# Tuning a nanobody against a bacterial SpoVT-AbrB domain-containing protein

Target, the SpoVT-AbrB domain-containing protein: MTSLPSKYMEYFAGTGPKEGSLAVDPGWFQLWAPDEIVGLNESYKVSEYAVGFVGFGSSGGGEMLAFDQLARVFMLPFVGMSPQYARLVAESWDEFVAKIEK

Starting binder, a 126-residue nanobody: EVQLVESGGGLVQAGDSLRLSCTASGRNFRAKPHAWFRQAPGKEREFVSVIQAAIGYTDYADSVRGRFSISADSAKNTVYLQMNSLKPEDTAVYYCAVSDNPFLIGGREPEDYDHWGQGTQVTVSS

Predicted complex (target, then binder):
């Protein structure tokens, strides 16, 4: 099972925005709290539909944000969720944070 | 079995505000779409607003956009509808509804929803 990167946990515990604009597609992000991750992944059946991914947030436009097994950040559609539709957003959590607009 | 309880309705004057609440039982509150519909006498039930908290999705009927605001408190399993600048045309029984389908996005039809509350009356006098 793919786990949350420690840098995600550190970010969420800090003062950085948990929702905002991104300089790249999908253009917006909303993070799920670490204690919600297991339950929301179960509700959306992420381990069934997108093997190797852990959902951690949404774009607000129908895309889930997720980590793969290498802690790269992808977006996947909620409807029709499948690894074949995954699109790379960032190579790491740190790179994702660098794309957040201030 | 999901049960929904609305509250907060009443009689107010045009221009006033009201906040409706809908408390849901059951699991998966954040993942499920929660909506408000309303029904005026002699009319069909019409869509008012929807929220799906986990996705960050909200939507509004054009007739209420800019005046009504939907929000959720997931810790209390409660959805709110803040209704500002009320008009006599807003007079209706307001119903909350929830779909069991977490993949329903943007559902505006009553048929999209699986569970319904009993309704709360809102009356706006001039």
């Amino acid at each position: 099972m793919t786990s949350l990167p420690s840098k995600y946990m550190e970010y969420f515990a800090g003062t950085g925005p948990k929702e905002g604009s991104l300089a790249v597609d999908p253009g917006w992000f909303q993070l799920w709290a670490p204690d919600e991750i297991v339950g929301l992944n179960e509700s959306y059946k992420v381990s069934e539909y997108a093997v190797g991914f852990v959902g951690f947030g949404s774009s607000g436009g129908g895309e889930m944000l997720a980590f793969d097994q290498l802690a790269r950040v992808f977006m996947l559609p909620f409807v029709g969720m499948s690894p074949q539709y995954a699109r790379l957003v960032a190579e790491s959590w740190d790179e994702f944070v660098a794309k957040i607009e201030k | 079995e999901v049960q929904l309880v609305e509250s907060g309705g009443g009689l107010v004057q045009a221009g006033d505000s009201l906040r409706l609440s809908c408390t849901a039982s059951g699991r998966n509150f954040r993942a499920k779409p929660h909506a408000w519909f309303r029904q005026a006498p002699g009319k069909e039930r019409e869509f008012v607003s929807v929220i799906q908290a986990a996705i960050g999705y909200t939507d509004y009927a054009d007739s209420v956009r800019g005046r009504f605001s939907i929000s959720a408190d997931s810790a209390k399993n409660t959805v709110y509808l803040q209704m500002n600048s009320l008009k006599p045309e807003d007079t209706a029984v307001y119903y909350c509804a929830v779909s069991d389908n977490p993949f329903l996005i943007g559902g505006r039809e009553p048929e999209d929803y699986d569970h319904w509350g009993q309704g709360t009356q809102v009356t706006v006098s001039s």

The site on the target combines helix residues (E36, L40, S43, Y44, Y49), strand residues (E19, W28, Q30, W32, S58) and loop residues (G60, F78, V79). All three of the nanobody's CDR loops reach it. Numbering is sequential along each chain, so don't expect standard antibody positions.

Structures and outcomes here are model predictions, and experiments could disagree. Each mutant is built from the running best and compared with it.

## 1. Positions 55 and 110

With I to Q at position 55 and P to E at position 110, predicted affinity decreases. In CDR2, I55 rests against target Y44 and F78 and makes a backbone hydrogen bond to target S58, while binder P110 has no lasting contact. The mutant has no reliable pose, but a polar amide plausibly suits those aromatic rings poorly.

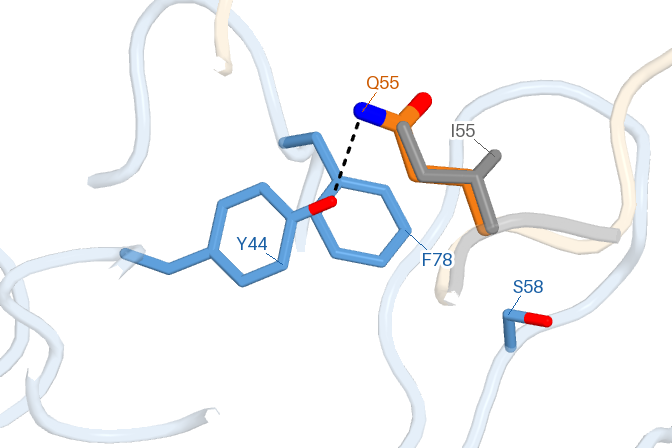
I to Q at position 55, with the old side chain in gray, the new one in orange, and target Y44, S58 and F78 in blue. Each close-up shows one of several predicted models, with close polar atoms joined by dashes; only those that persist from model to model count as bonds in the text.

## 2. Positions 55 and 102

What happens with I to N at position 55 and P to F at position 102 is that predicted binding drops sharply. Both original residues lie against target Y44, and the mutant cannot be placed confidently. Asparagine gives up hydrophobic surface, while phenylalanine replaces a compact, rigid CDR3 residue with a bulky one. Either could be responsible.

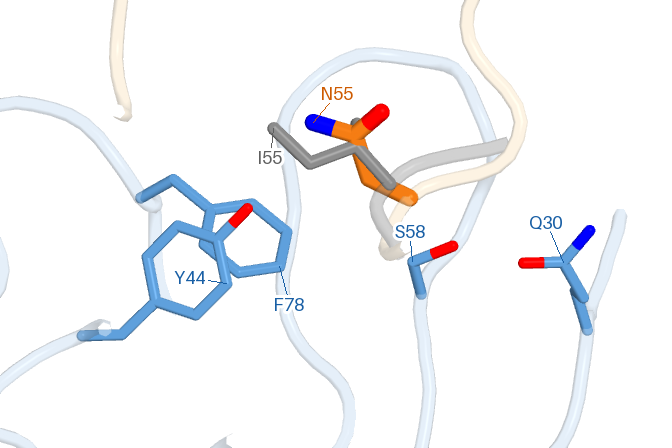
I to N at position 55, overlaid on the earlier pose with target Q30, Y44, S58 and F78.

## 3. Positions 31 and 54

With A to L at position 31 and A to G at position 54, the modelled binder appears to bind far less tightly. Both alanines touch target Y44, and their backbones hydrogen bond to target Y44 and W32, respectively. No dependable pose emerges. Leucine may crowd a snug spot, and glycine may loosen CDR2.

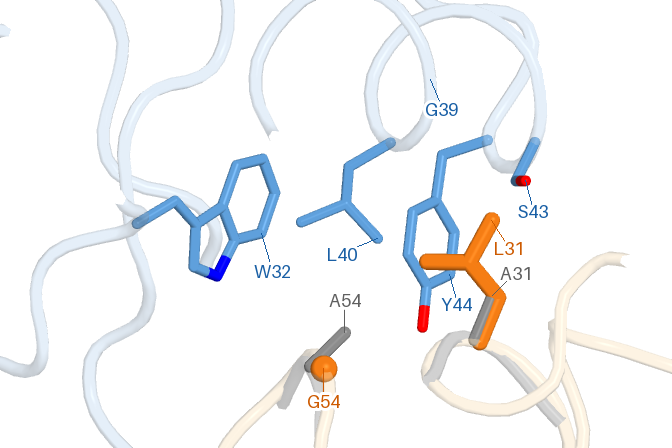
A to L at position 31 and A to G at position 54, overlaid on the earlier pose near target W32, L40 and Y44.

## 4. Positions 30 and 105

The thing to know about R to V at position 30 with I to L at position 105 is that it greatly weakens the predicted interaction. In CDR1, R30 forms a salt bridge with target E36, whereas binder I105 only grazes target V79. The new contacts are uncertain, but valine cannot pair with a carboxylate, making the lost charge a reasonable suspect.

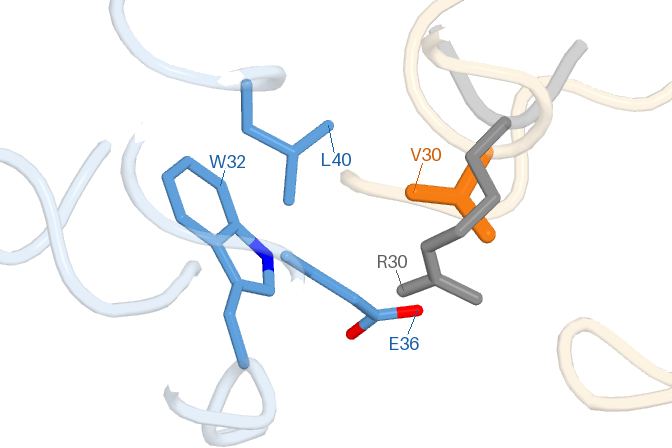
R to V at position 30, beside target W32, E36 and L40.

## 5. Positions 31 and 102

For A to Y at position 31 and P to Y at position 102, computed affinity falls steeply. Small residues nestled against target Y44 both become large aromatics. There may be no room for them, though without a trustworthy pose that remains an inference.

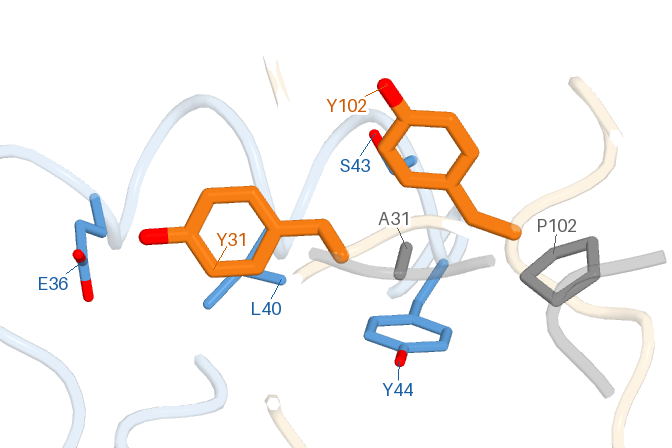
A to Y at position 31 and P to Y at position 102, with target E36, L40, S43 and Y44.

## 6. Positions 52 and 56

What happens with Q to E at position 52 and G to K at position 56 is that predicted binding roughly stays put. The old residues hardly reach the target. Now E52 hydrogen bonds to target Y44, and K56 lies along target W28, Q30 and G60 and forms a salt bridge with target E19.

However, binder A31 loses its backbone hydrogen bond to target Y44. That loss, or the cost of stripping water from new charges, may cancel the gains. The starting design remains the running best.

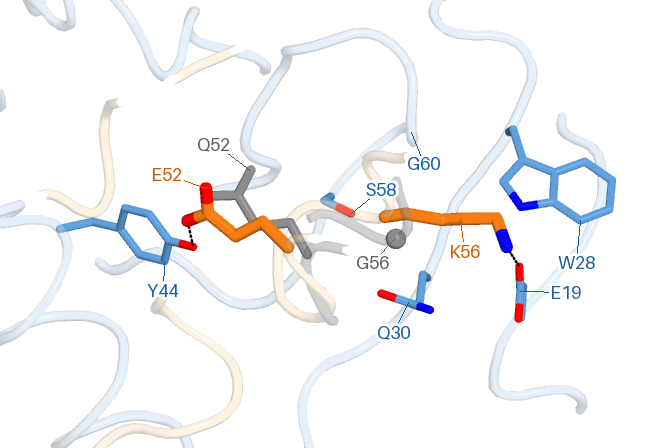
Q to E at position 52 and G to K at position 56, with target E19, W28, Q30, Y44 and G60.

## 7. Positions 53 and 55

With A to S at position 53 and I to L at position 55, the binder is predicted to bind less tightly. A53 only brushes target Q30, while I55 sits on target Y44 and F78. The mutant's placement is unresolved. Leucine is hydrophobic too, so if position 55 is responsible, its different branching is the likelier cause.

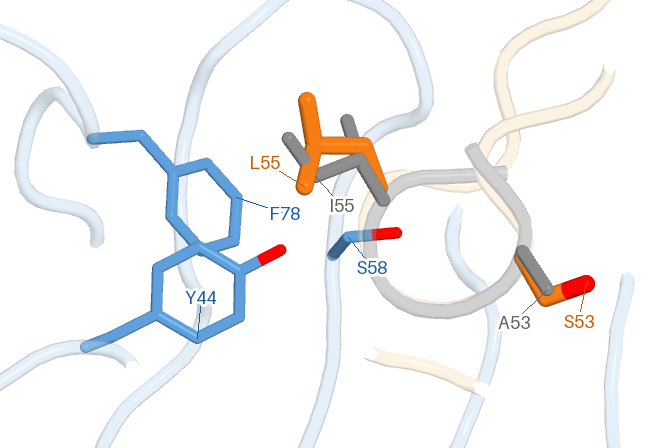
A to S at position 53 and I to L at position 55, with target Y44, S58 and F78.

## 8. Positions 55 and 56

The thing to know about I to M at position 55 with G to T at position 56 is that it greatly strengthens the predicted interaction. M55 keeps the packing against target Y44 and F78. Where glycine made only glancing contact, T56 hydrogen bonds to target Q30 and S58 and fits against target Q30 and G60.

The backbone hydrogen bonds from position 55 to target S58 and from binder A31 to target Y44 disappear. Threonine's hydroxyl and methionine's flexibility may more than compensate, though their shares cannot be separated. Both mutations carry forward.

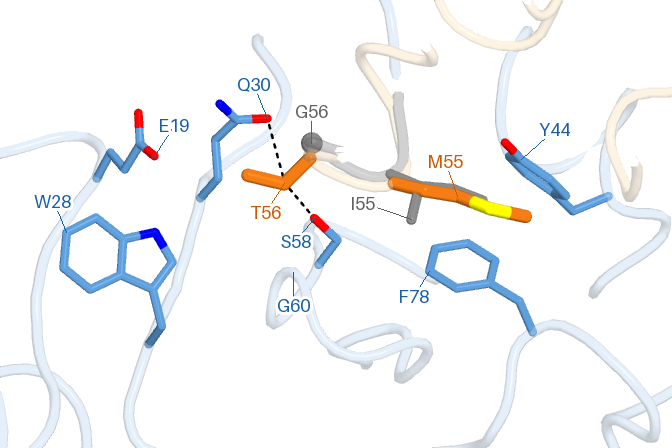
I to M at position 55 and G to T at position 56, with target Q30, Y44, S58, G60 and F78.

## 9. Positions 27, 28 and 56

With R to I at position 27, N to G at position 28 and T to N at position 56, expected affinity decreases. Position 27 stays off the interface, and G28 loses asparagine's hydrogen bond to target S43. N56 retains its contacts with target Q30 and G60 but bonds to target E19 in place of S58. Either change in hydrogen bonding could explain the decline.

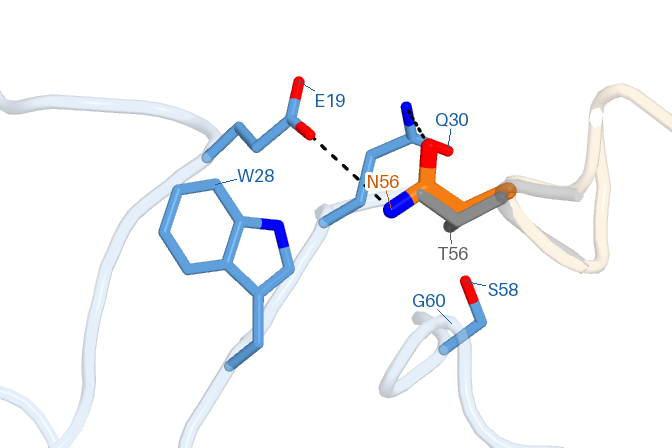
T to N at position 56, with target E19, W28, Q30, S58 and G60.

## 10. Positions 103 and 105

What happens with F to D at position 103 and I to F at position 105 is that computed binding goes far down. In the running best, F103 leans on target Y44 and F78, and I105 skims target V79. No convincing pose results. Putting a carboxylate against aromatic rings is probably costly, and extra bulk at 105 could contribute.

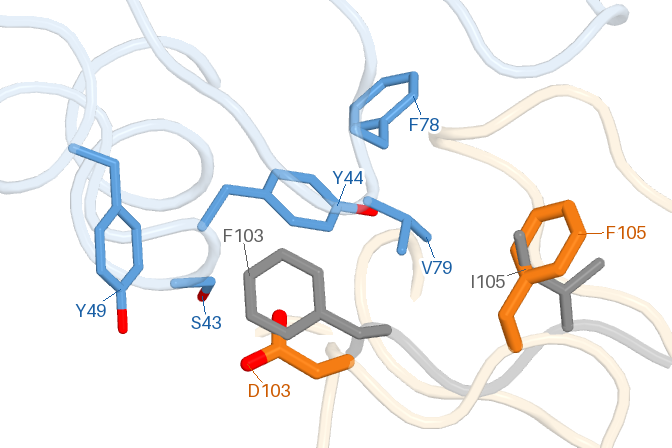
F to D at position 103 and I to F at position 105, with target Y44, Y49, F78 and V79.

## 11. Positions 30, 53 and 54

With R to I at position 30 and A to G at positions 53 and 54, the modelled binder appears to bind much less tightly. R30 had a salt bridge to target E36 and a hydrogen bond to target Q30. A54 sat against target W32 and Y44, its backbone bonding to target W32 and S58. The new pose is unreliable, but the charge is gone, and consecutive glycines may leave CDR2 too floppy.

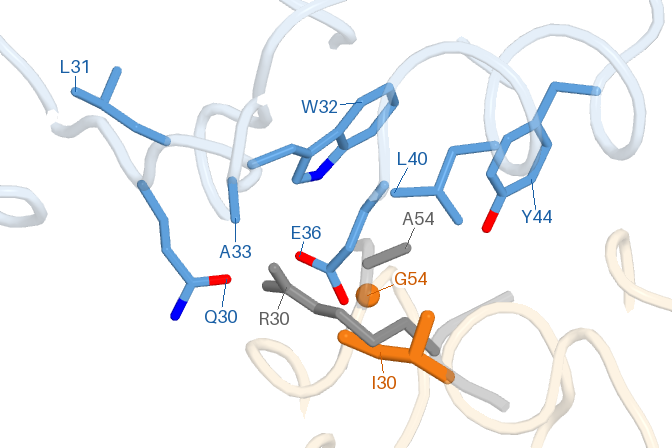
R to I at position 30 and A to G at position 54, overlaid on the earlier pose near target Q30, W32, E36 and Y44.

## 12. Positions 27 and 53

The thing to know about R to K at position 27 with A to V at position 53 is that it leaves the predicted interaction about the same. Position 27 still has no stable contact, and V53, like alanine, just grazes target Q30. Binder A54 gains packing against target L40, while binder R30 loses its hydrogen bond to target Q30. Neither mutation is kept.

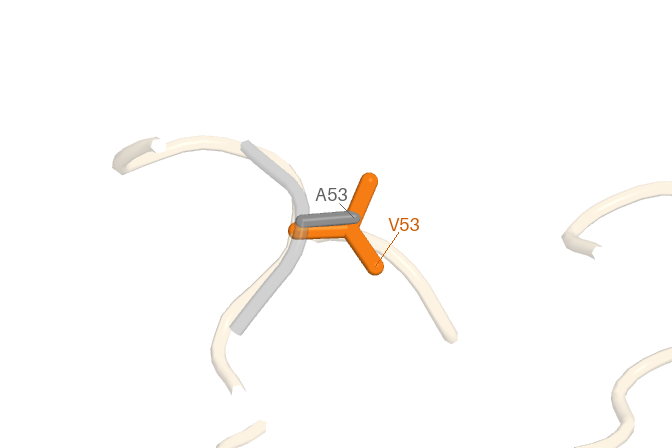
A to V at position 53, with no target residue close enough to draw.

## 13. Positions 30 and 102

For R to Q at position 30 and P to L at position 102, predicted affinity decreases greatly. Glutamine is polar but neutral, so it cannot preserve the salt bridge to target E36. Leucine lacks the ring that may hold CDR3 in shape against target Y44. The mutant has no clear pose to distinguish these explanations.

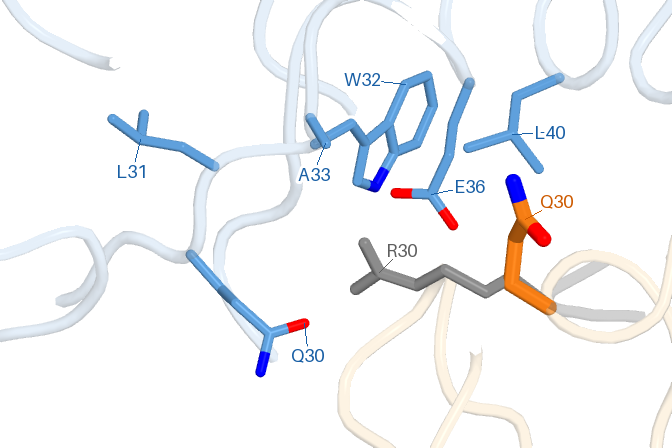
R to Q at position 30, overlaid on the earlier pose near target Q30, W32, E36 and L40.

## 14. Positions 30, 105 and 107

What happens with R to K at position 30, I to T at position 105 and G to R at position 107 is that predicted binding goes up. K30 keeps the salt bridge to target E36, gives up the hydrogen bond to target Q30 and adds packing against target L40. T105 still only skims target V79, and position 107 remains out of contact.

Elsewhere, binder A31 regains its backbone bond to target Y44, A54 reaches target L40, and F103 meets target Y49 again. The slimmer lysine may let the loops settle better, but no mutation is tested alone. All three join the running best.

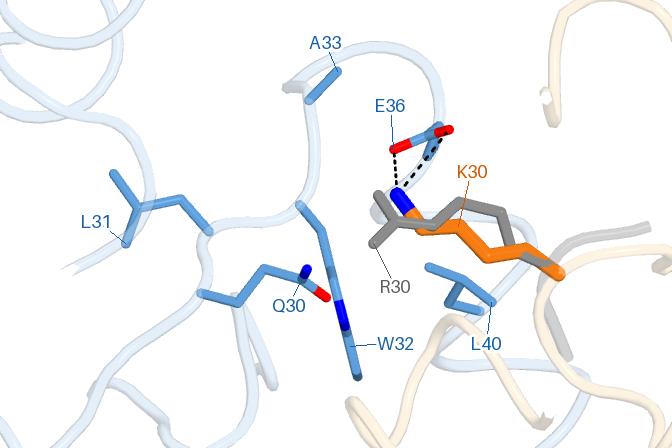
R to K at position 30, with target Q30, W32, E36 and L40.

## 15. Positions 53, 55 and 56

With A to N at position 53, M to L at position 55 and T to I at position 56, the binder is expected to bind far less tightly. N53 remains marginal, and L55 keeps target F78 but loses target Y44. I56 still fills its spot but has no hydroxyl to bond with target Q30 and S58. Binder A54 also loses its packing against target W32 and L40, suggesting a poorer fit across CDR2.

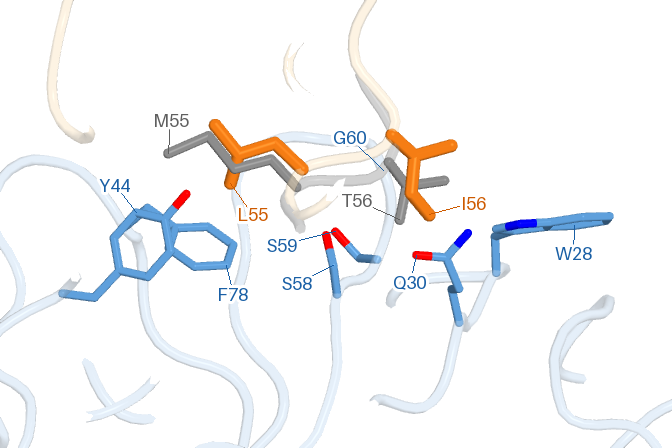
M to L at position 55 and T to I at position 56, with target Q30, Y44, S58, G60 and F78.

## 16. Positions 28 and 105

The thing to know about N to H at position 28 with T to S at position 105 is that it severely weakens the computed interaction. H28 preserves the hydrogen bond to target S43, and S105 loses only a faint touch on target V79. The contacts don't explain a drop this large.

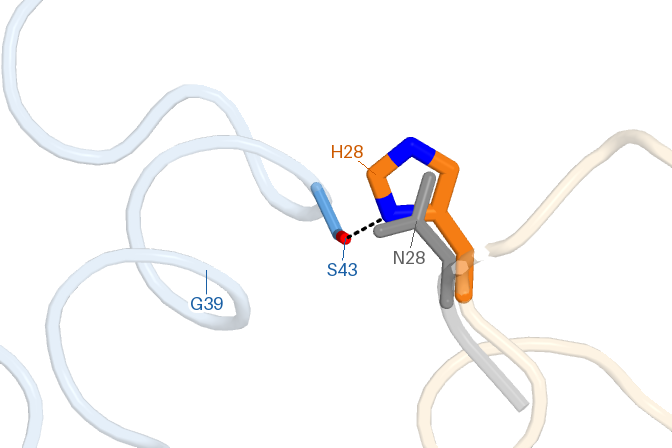
N to H at position 28, beside target G39 and S43.

## 17. Positions 102 and 103

With P to D at position 102 and F to G at position 103, modelled affinity falls sharply. Proline's packing against target Y44 gives way to an aspartate that merely brushes target S43 and Y44. G103 retains none of phenylalanine's contacts with target Y44, Y49 and F78. CDR3 seems to lose its hydrophobic grip.

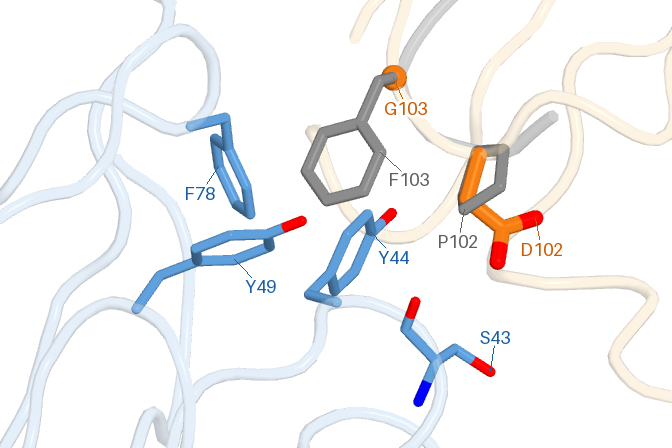
P to D at position 102 and F to G at position 103, with target S43, Y44, Y49 and F78.

## 18. Positions 55 and 103

What happens with M to L at position 55 and F to W at position 103 is that predicted binding goes down. L55 holds on to target Y44 and F78 and adds a backbone bond to target S58. W103 keeps target Y44 and Y49 but trades target F78 for K45. Binder Q52 gains a hydrogen bond to target Y44, while A54 loses target L40.

The larger ring may fit less well, but leucine at 55 also appears in mutants 7 and 15, so it is a suspect too. The running best is unchanged.

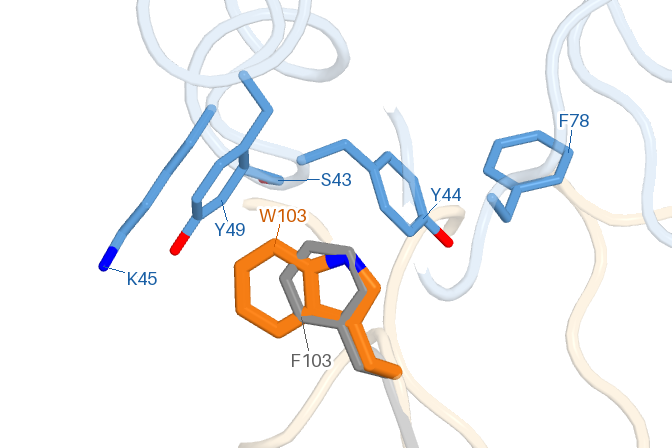
F to W at position 103, with target Y44, K45, Y49 and F78.

## 19. Positions 109 and 110

With E to R at position 109 and P to E at position 110, the modelled binder appears to bind more tightly. Neither CDR3 position has a lasting target contact before or after, so direct contacts offer no explanation. An effect on loop shape or long-range electrostatics is possible. Both mutations are kept.

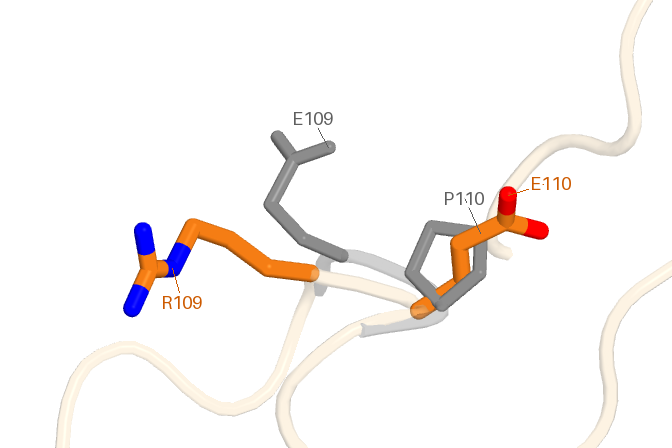
E to R at position 109 and P to E at position 110, with no target residue close enough to draw.

## The overall best and what this target wants

Mutant 19, which inherits the mutations of mutants 8 and 14, is the overall best. Its interface is confidently modelled, and it is predicted to bind far better than the start.

Final sequence: EVQLVESGGGLVQAGDSLRLSCTASGRNFKAKPHAWFRQAPGKEREFVSVIQAAMTYTDYADSVRGRFSISADSAKNTVYLQMNSLKPEDTAVYYCAVSDNPFLTGRRREEDYDHWGQGTQVTVSS

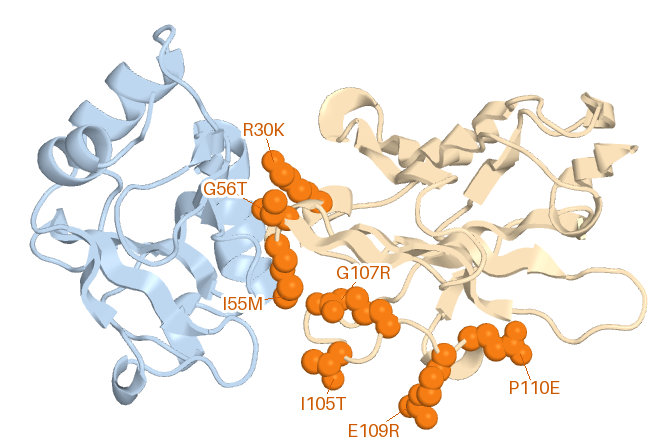
The final complex, with the target pale blue, the binder pale orange and side chains that differ from the start as orange spheres.

The predictions favor close hydrophobic packing around target Y44. Binder M55 and F103 cover it together with target F78, and F103 also reaches target Y49. Compact A31, A54 and P102 complete the fit, with the alanines supplying backbone hydrogen bonds.

Around that core, they favor matched polar groups: a positive side chain at binder position 30 for target E36, threonine at 56 for target Q30 and S58, and asparagine at 28 for target S43. The best design uses lysine at 30, and its T105 rests against target V79. It also carries R107, R109 and E110, which have no steady target contacts.

Since the mutations all come in groups, the warnings are inferences. On the binder, the predictions argue against removing the charge at 30, adding bulk at 31, using glycine at 54, putting leucine or a polar amide at 55, and replacing P102 or F103. Extra contacts alone are no guarantee of better predicted binding, so judge each alongside what it displaces.